Scientist: The starting design is a nanobody against a YCII-related domain-containing protein.

Target sequence: MEYMILIYADEARYEAMEEGQMASLMAEFAGYTQALEAAGVLRGGGELAPVGSATSVRVRNGKPVVTDGPFAETKEQLGGYYLLACANLDEALVWAGRCPVASLGTIEVRPVTA

Starting nanobody: DVQLVESGGGLVHPGGSLRLSCAASGRSITRYSMGWFRQAPGKDREFVAAISWLLALTYYADSVQGRFTISRDNDKNSVYLQMNSLKPEDTAVYYCAAVRYFREYDTAEDYDYWGRGTQVTVSS

Here is the predicted structure of the unmutated complex.
Amino acid sequence: MEYMILIYADEARYEAMEEGQMASLMAEFAGYTQALEAAGVLRGGGELAPVGSATSVRVRNGKPVVTDGPFAETKEQLGGYYLLACANLDEALVWAGRCPVASLGTIEVRPVTA
Amino acid sequence: DVQLVESGGGLVHPGGSLRLSCAASGRSITRYSMGWFRQAPGKDREFVAAISWLLALTYYADSVQGRFTISRDNDKNSVYLQMNSLKPEDTAVYYCAAVRYFREYDTAEDYDYWGRGTQVTVSS
Repeated sequence: MEYMILIYADEARYEAMEEGQMASLMAEFAGYTQALEAAGVLRGGGELAPVGSATSVRVRNGKPVVTDGPFAETKEQLGGYYLLACANLDEALVWAGRCPVASLGTIEVRPVTA
Repeated sequence: DVQLVESGGGLVHPGGSLRLSCAASGRSITRYSMGWFRQAPGKDREFVAAISWLLALTYYADSVQGRFTISRDNDKNSVYLQMNSLKPEDTAVYYCAAVRYFREYDTAEDYDYWGRGTQVTVSS
């Protein structure tokens, strides 16, 4: 049973963090990733470039429309993810609550069905 | 700009271990993703390992998976490569590299800043 741990945060908050705060957050993430590995649940992950680097594509009336940026403006932007192999949703939610960003932004847990 | 200086290279017997350091200066590497590349004589520079700046996700070339470990210490503004179970084919100049965020973590041309390298020689 695999679950996506989708990490949302306001990117402006990262940009505004002073050096010491950012270094502490990065240390928390290193510890968190190590804990996921040690528990044998980590299957993958990705770290996304800033939302300003996104490109959106849609097709309307048979024509592609390509625009710079995300398709929607949001208060919190998707910045990364983990793929976890957990026994059930309750286990995945425990890990989500331990993610360093859980106290700064939002962690969305989505089951991977196929 | 980021200045990168590698150290810790040297001569080691097969099966031995070595720890490379990459000290950064001029700017903190806190917001940079980091990579290690190597180049043997007469060959192209090849990917070894990378670590993402925020989540600390790690990536390794197949040839070093399970033997090498990349890590970082932001307090020391440094990145490390622990190399275990060294083989003669690991002989190369090892380069540290940095970029704000990956496009392709295993592609040298996507990195903006480079060190000048440290020699690692594995031989009897």

How does it sit on the target?

Colleague: The structures and binding effects here are all predictions, and none has been measured. With each chain numbered sequentially, without an antibody scheme, the nanobody's CDR2 loop lies across target helices and strands. Its L54 and L55 meet a hydrophobic patch around target F29, while residues 52 to 55 hydrogen-bond to target E47. CDR1 contacts the target between Y14 and M26, and CDR3 reaches target A49 and P50. Each mutant is compared with the parent, the best design so far.

Scientist: What does L55V do? The leucine touches target I7, F29, E47 and Y82, and its backbone hydrogen-bonds to T33 and E47.

Colleague: The mutant scores far below the parent, so leucine stays. No reliable binding arrangement emerges. Valine is shorter and branches next to the backbone, so it probably cannot reach as far into the hydrophobic patch.

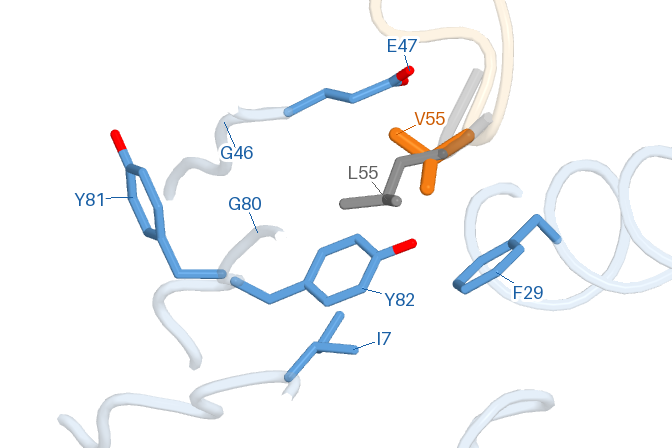
L55V beside target I7, F29, E47 and Y82, with the old side chain gray, the new one orange and target residues blue. These views use one predicted model apiece and draw its polar contacts as dashes; the text goes by what most predictions agree on, which may be fewer bonds.

Scientist: And D110G, in CDR3? That aspartate has no lasting contact with the target.

Colleague: It scores above the parent and is carried forward. Glycine makes no lasting contact either, so the contacts don't explain the gain. An effect on loop shape or overall charge is possible.

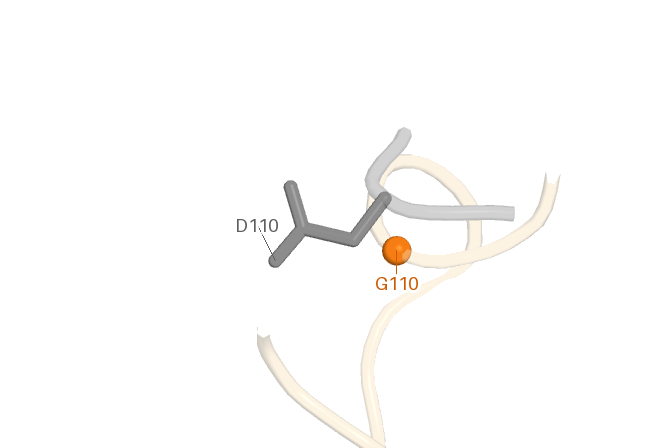
D110G, with no target residue near enough to show.

Scientist: In this parent, L57 lies against target G45 and G46. What happens with L57K?

Colleague: It is predicted to destabilize the complex severely and is dropped. The nanobody can no longer be placed with confidence. Glycines leave the strand's backbone exposed for a leucine to lie on, and a lysine there may have to shed water without finding a charged partner.

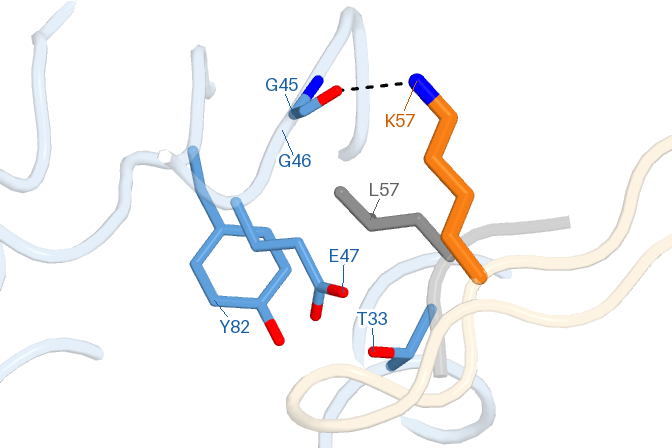
L57K near target G45, G46 and Y82.

Scientist: What about L55I, an isomer of the leucine that meets target I7, F29, E47 and Y82?

Colleague: That scores below the parent, which keeps L55. Isoleucine preserves the backbone hydrogen bonds and most of the packing but loses target I7. Since the two are similarly hydrophobic, shape is the likely cause.

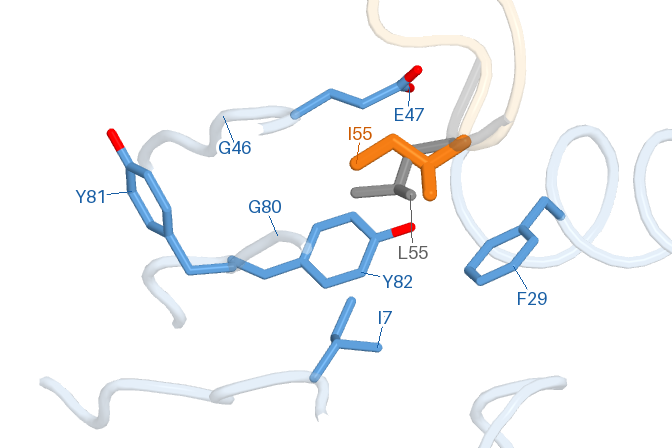
L55I among target I7, F29, E47 and Y82.

Scientist: In CDR1, R31 hydrogen-bonds to the backbone of target Y14 and M17 and rests against M22. How does R31N fare?

Colleague: It scores far below the parent and is set aside, with no dependable pose to inspect. Asparagine can donate hydrogen bonds, but it is probably too short to reach the backbone carbonyls that arginine finds.

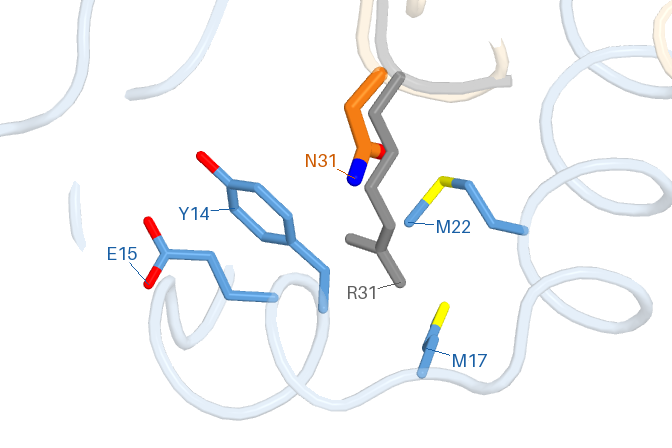
R31N with target Y14, E15, M17 and M22.

Scientist: Next door, T30 hydrogen-bonds to target E19 and touches M22 and M26. What comes of T30I?

Colleague: The edit is predicted to stabilize the complex, and this mutant becomes the parent. Isoleucine gives up the hydrogen bond but nestles against target E19, M22, A23 and M26, while nanobody N74 loses contact with M26. Extra nonpolar surface on this methionine-rich helix seems worth more than a hydrogen bond that water could also supply.

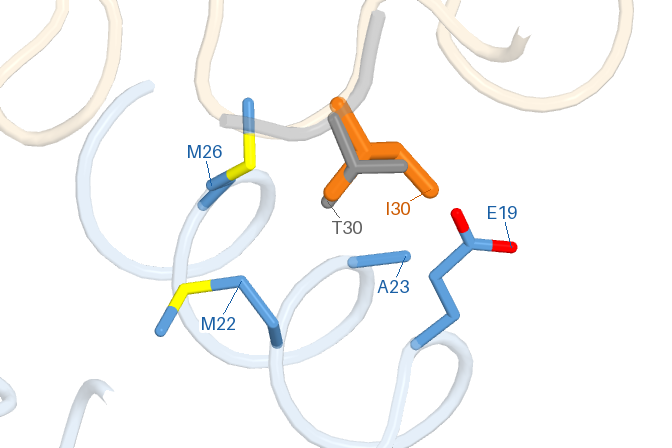
T30I beside target E19, M22, A23 and M26.

Scientist: What does R31L do, replacing the arginine that bonds to target Y14 and M17 and leans on M22?

Colleague: It is predicted to destabilize the complex greatly, so R31 remains. The binding arrangement becomes uncertain. Leucine could suit a methionine neighbour, but its side chain cannot hydrogen-bond to the target backbone, which is probably the critical loss.

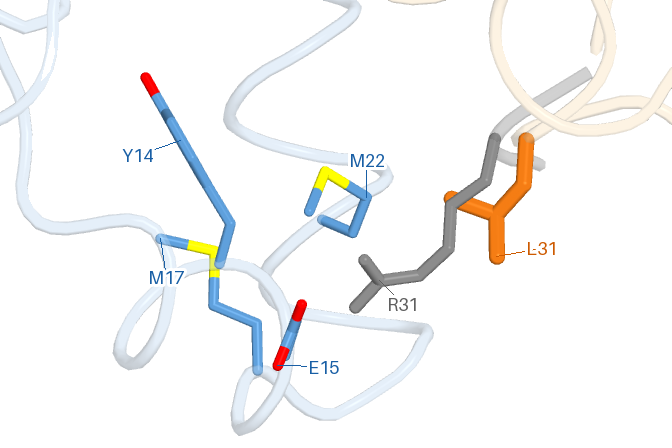
R31L with target Y14, E15, M17 and M22.

Scientist: In CDR3, Y101 currently sits against target P50. What about Y101W?

Colleague: The mutant scores below the parent and isn't kept. Tryptophan still meets P50, while target M26 loses its contact with nanobody W53 and gains one with R72. The larger ring finds no new partner and may shift the way the nanobody sits.

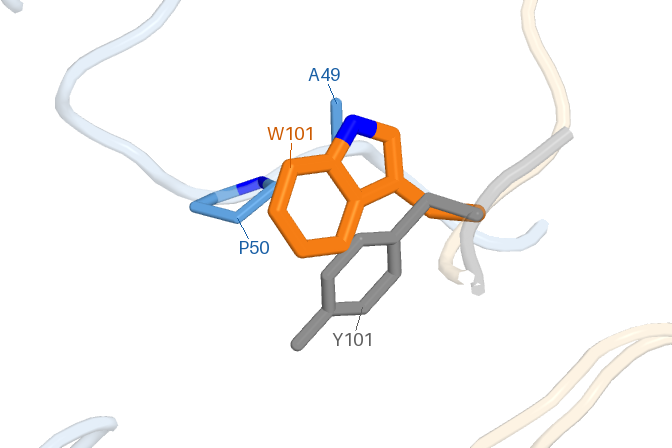
Y101W near target A49 and P50.

Scientist: And A56P, where the CDR2 alanine touches target A30?

Colleague: That scores far below the parent, and alanine stays. Proline still touches A30, but nanobody W53, L54 and L55 lose target M26, Y14 and I7, respectively. Proline restricts the backbone and removes its amide hydrogen, so it probably distorts the loop that positions those neighbours.

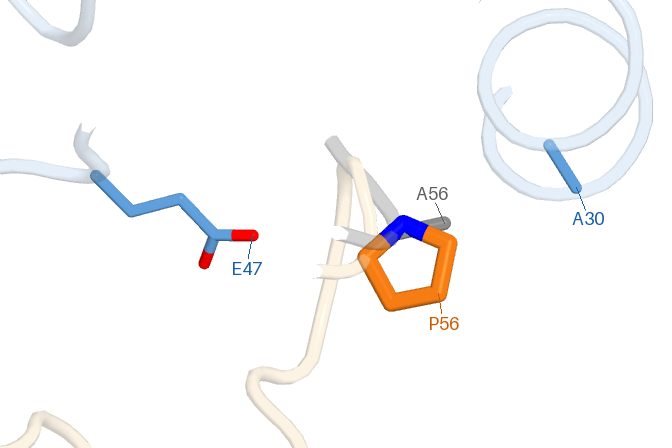
A56P near target A30 and E47.

Scientist: W53 contacts target M22 and M26, and hydrogen-bonds to E47 through both side chain and backbone. How does W53F compare?

Colleague: It scores above the parent and takes its place. Phenylalanine keeps only the M26 contact, while nanobody Y101 gains a hydrogen bond to target E15. The smaller ring may let the nanobody settle differently, though the local contacts alone don't explain the improvement.

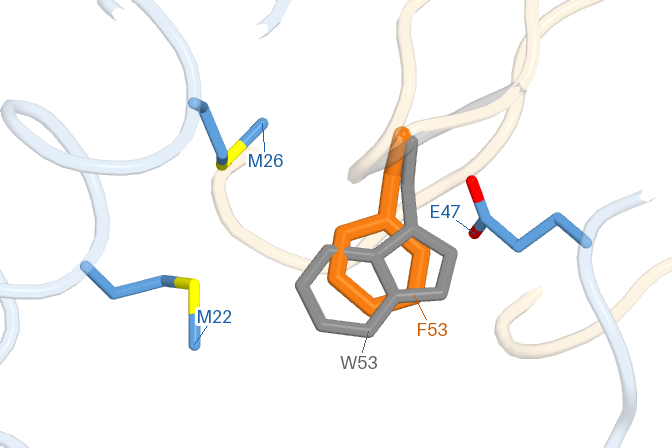
W53F with target M22, M26 and E47.

Scientist: In this parent, R31 still reaches the backbone of target Y14 and M17, and touches M22. What happens with R31V?

Colleague: It scores far below the parent and is discarded. Valine makes no steady contact, and CDR2 shifts: F53 loses target M26 and L55 loses I7, despite some new contacts nearby. This suggests that the arginine helps position more than its own loop.

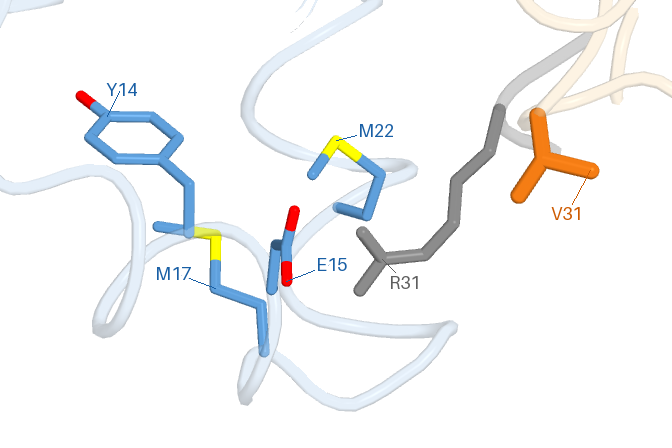
R31V with target Y14, E15, M17 and M22.

Scientist: What about L55H? The leucine side chain now lies against target I7, F29 and Y82.

Colleague: Histidine is predicted to destabilize the complex strongly, so the parent stands. It keeps the backbone hydrogen bonds and touches target I7, F29 and E47, but loses Y82. Burying a polar ring in this hydrophobic patch is probably costly.

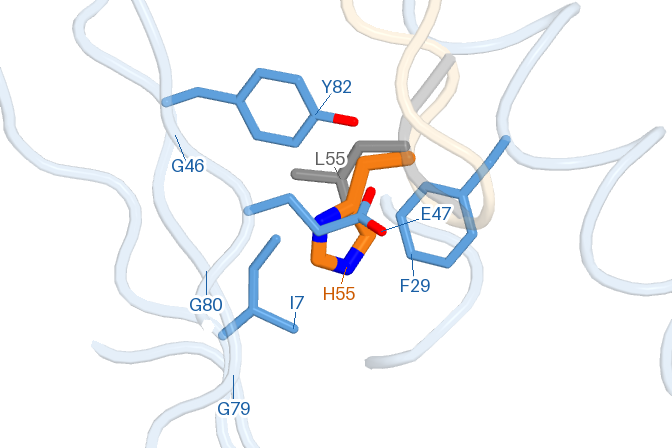
L55H among target I7, F29, E47 and Y82.

Scientist: Its neighbour L54 meets target Y14, L25 and F29, with a backbone hydrogen bond to E47. What does L54W do?

Colleague: The mutant scores below the parent and is left behind. Tryptophan retains F29 and the backbone bond, but trades Y14 and L25 for target I7, E47 and G79. It seems too bulky for the leucine's niche against the helices, and turns toward the strands.

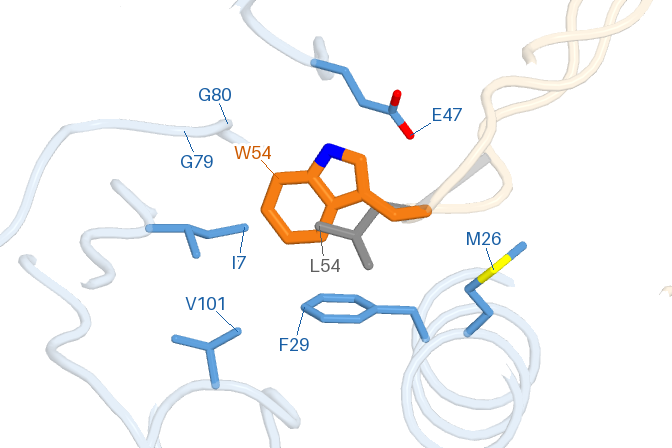
L54W with target I7, F29, E47 and G79.

Scientist: Y101 now hydrogen-bonds to target E15 and rests on A49 and P50. How does Y101S fare?

Colleague: It scores about level with the parent, which keeps tyrosine. Serine only grazes A49 and P50 and lacks the E15 bond, so those interactions apparently contribute little overall.

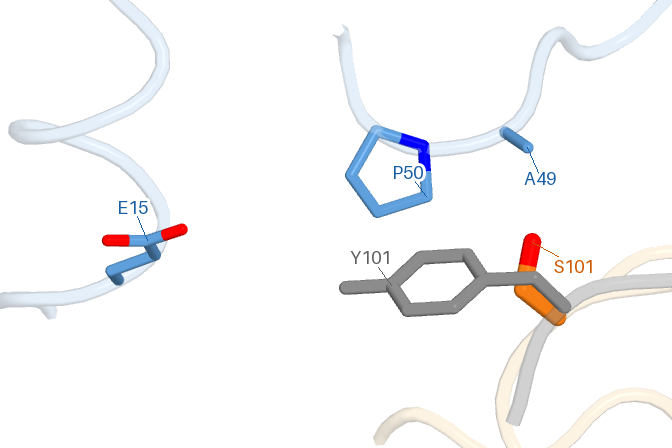
Y101S near target E15, A49 and P50.

Scientist: And R31F, putting a ring where arginine contacts target Y14, M17 and M22?

Colleague: It scores far below the parent and isn't adopted. Phenylalanine finds no stable partner. Nanobody F53 moves from target M26 to E47, and Y101 loses its bond to target E15. Bulk apparently cannot replace arginine's combination of reach, charge and hydrogen-bond donors.

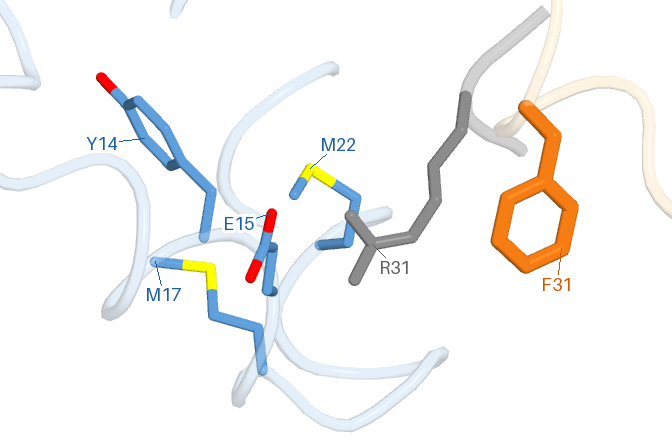
R31F with target Y14, E15, M17 and M22.

Scientist: Y59, in CDR2, only brushes target G45 and G46. What comes of Y59E?

Colleague: Predicted stability is essentially unchanged, and Y59 is retained. Glutamate has no persistent contact, while nanobody L55 picks up packing against target E47. The position is probably peripheral enough to leave a charge in water.

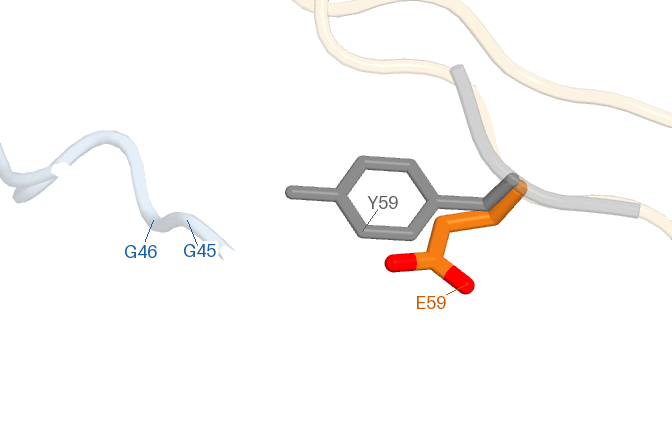
Y59E near target G45 and G46.

Scientist: S52 sits against target E47 and hydrogen-bonds to it. What about S52K?

Colleague: This edit is predicted to destabilize the complex badly, so serine stays. Despite its opposite charge, lysine hardly meets E47. Other contacts rearrange, with nanobody R31, L55 and L57 losing target M22, I7 and Y82, respectively. A short hydroxyl likely fits where a long side chain crowds the interface.

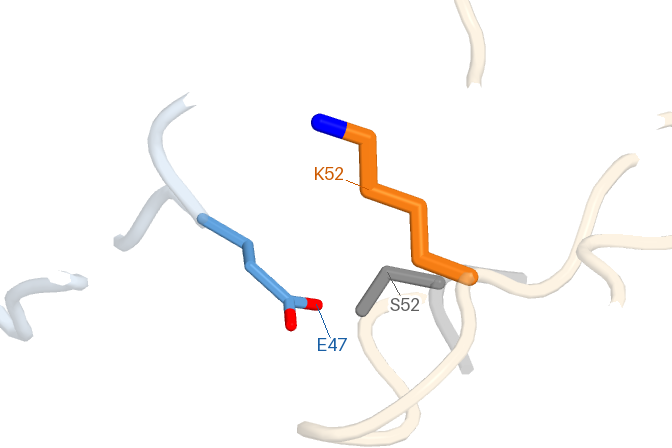
S52K beside target E47.

Scientist: What does L55F do to the leucine's spot against target I7, F29 and Y82?

Colleague: It scores about the same as the parent, so L55 remains. Phenylalanine holds those contacts and the backbone bonds and adds packing with target G46, E47 and G80, but nanobody L57 loses target Y82. The gains and loss may cancel. Taken with valine, isoleucine and histidine, this suggests the site needs both reach and a nonpolar side chain.

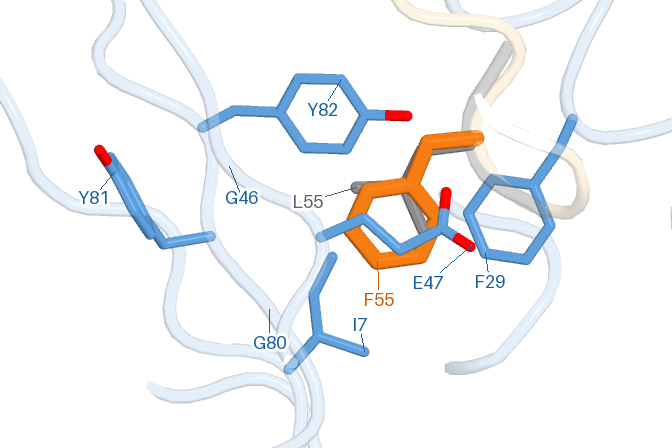
L55F among target I7, F29, G46, E47, G80 and Y82.

Scientist: And Y101F, removing the hydroxyl from the tyrosine that bonds to target E15 and touches A49 and P50?

Colleague: Mutant and parent score much alike, and the edit isn't taken up. Phenylalanine contacts only P50. As with serine, the E15 hydrogen bond looks dispensable.

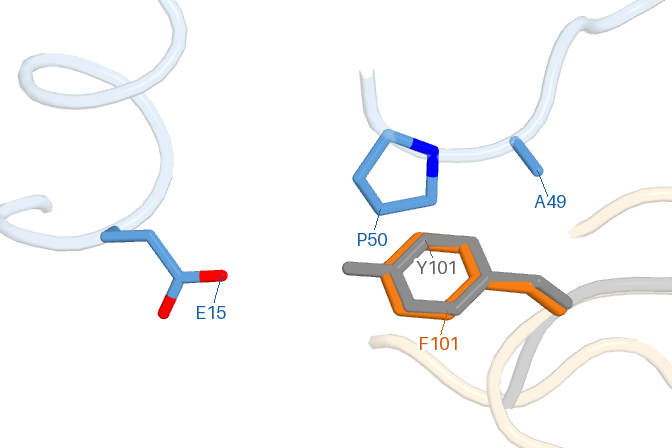
Y101F near target E15, A49 and P50.

Scientist: Which design comes out best overall?

Colleague: T30I+W53F+D110G, which scores far above the start. Its interface is confidently predicted and includes a salt bridge from nanobody R100 to target E15.

Its sequence is: DVQLVESGGGLVHPGGSLRLSCAASGRSIIRYSMGWFRQAPGKDREFVAAISFLLALTYYADSVQGRFTISRDNDKNSVYLQMNSLKPEDTAVYYCAAVRYFREYDTAEGYDYWGRGTQVTVSS

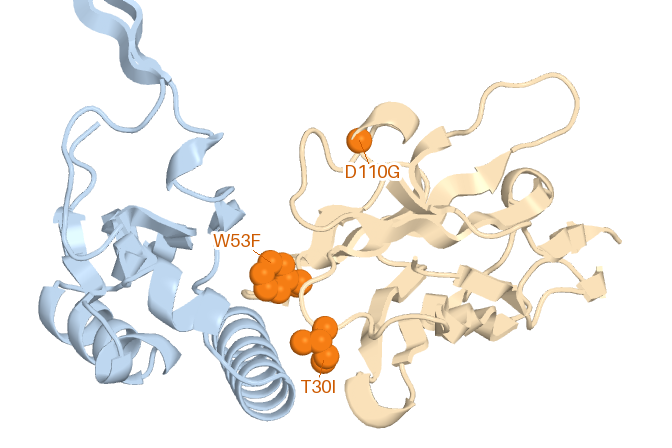
The whole final complex, with the target pale blue, the nanobody pale orange and the side chains changed by T30I+W53F+D110G as orange spheres.

Scientist: So what does this target want from a binder?

Colleague: The predictions favor an interface carried by CDR1 and CDR2. In CDR1, that means arginine at 31 to reach the backbone of target Y14 and M17, and isoleucine at 30 against target M22 and M26. In CDR2, they favor a small serine at 52 for target E47, phenylalanine over tryptophan at 53, and alanine at 56. Leucines at 54, 55 and 57 cover the surface around target F29 and Y82, with phenylalanine an equal alternative at 55.

They argue against shorter or nonpolar replacements at 31, lysine at 52 or 57, proline at 56, beta-branched or polar residues at 55, and tryptophan at 54 or 101. Otherwise, nanobody positions 59 and 101 appear tolerant, and glycine is favored at 110 for reasons the contacts don't reveal.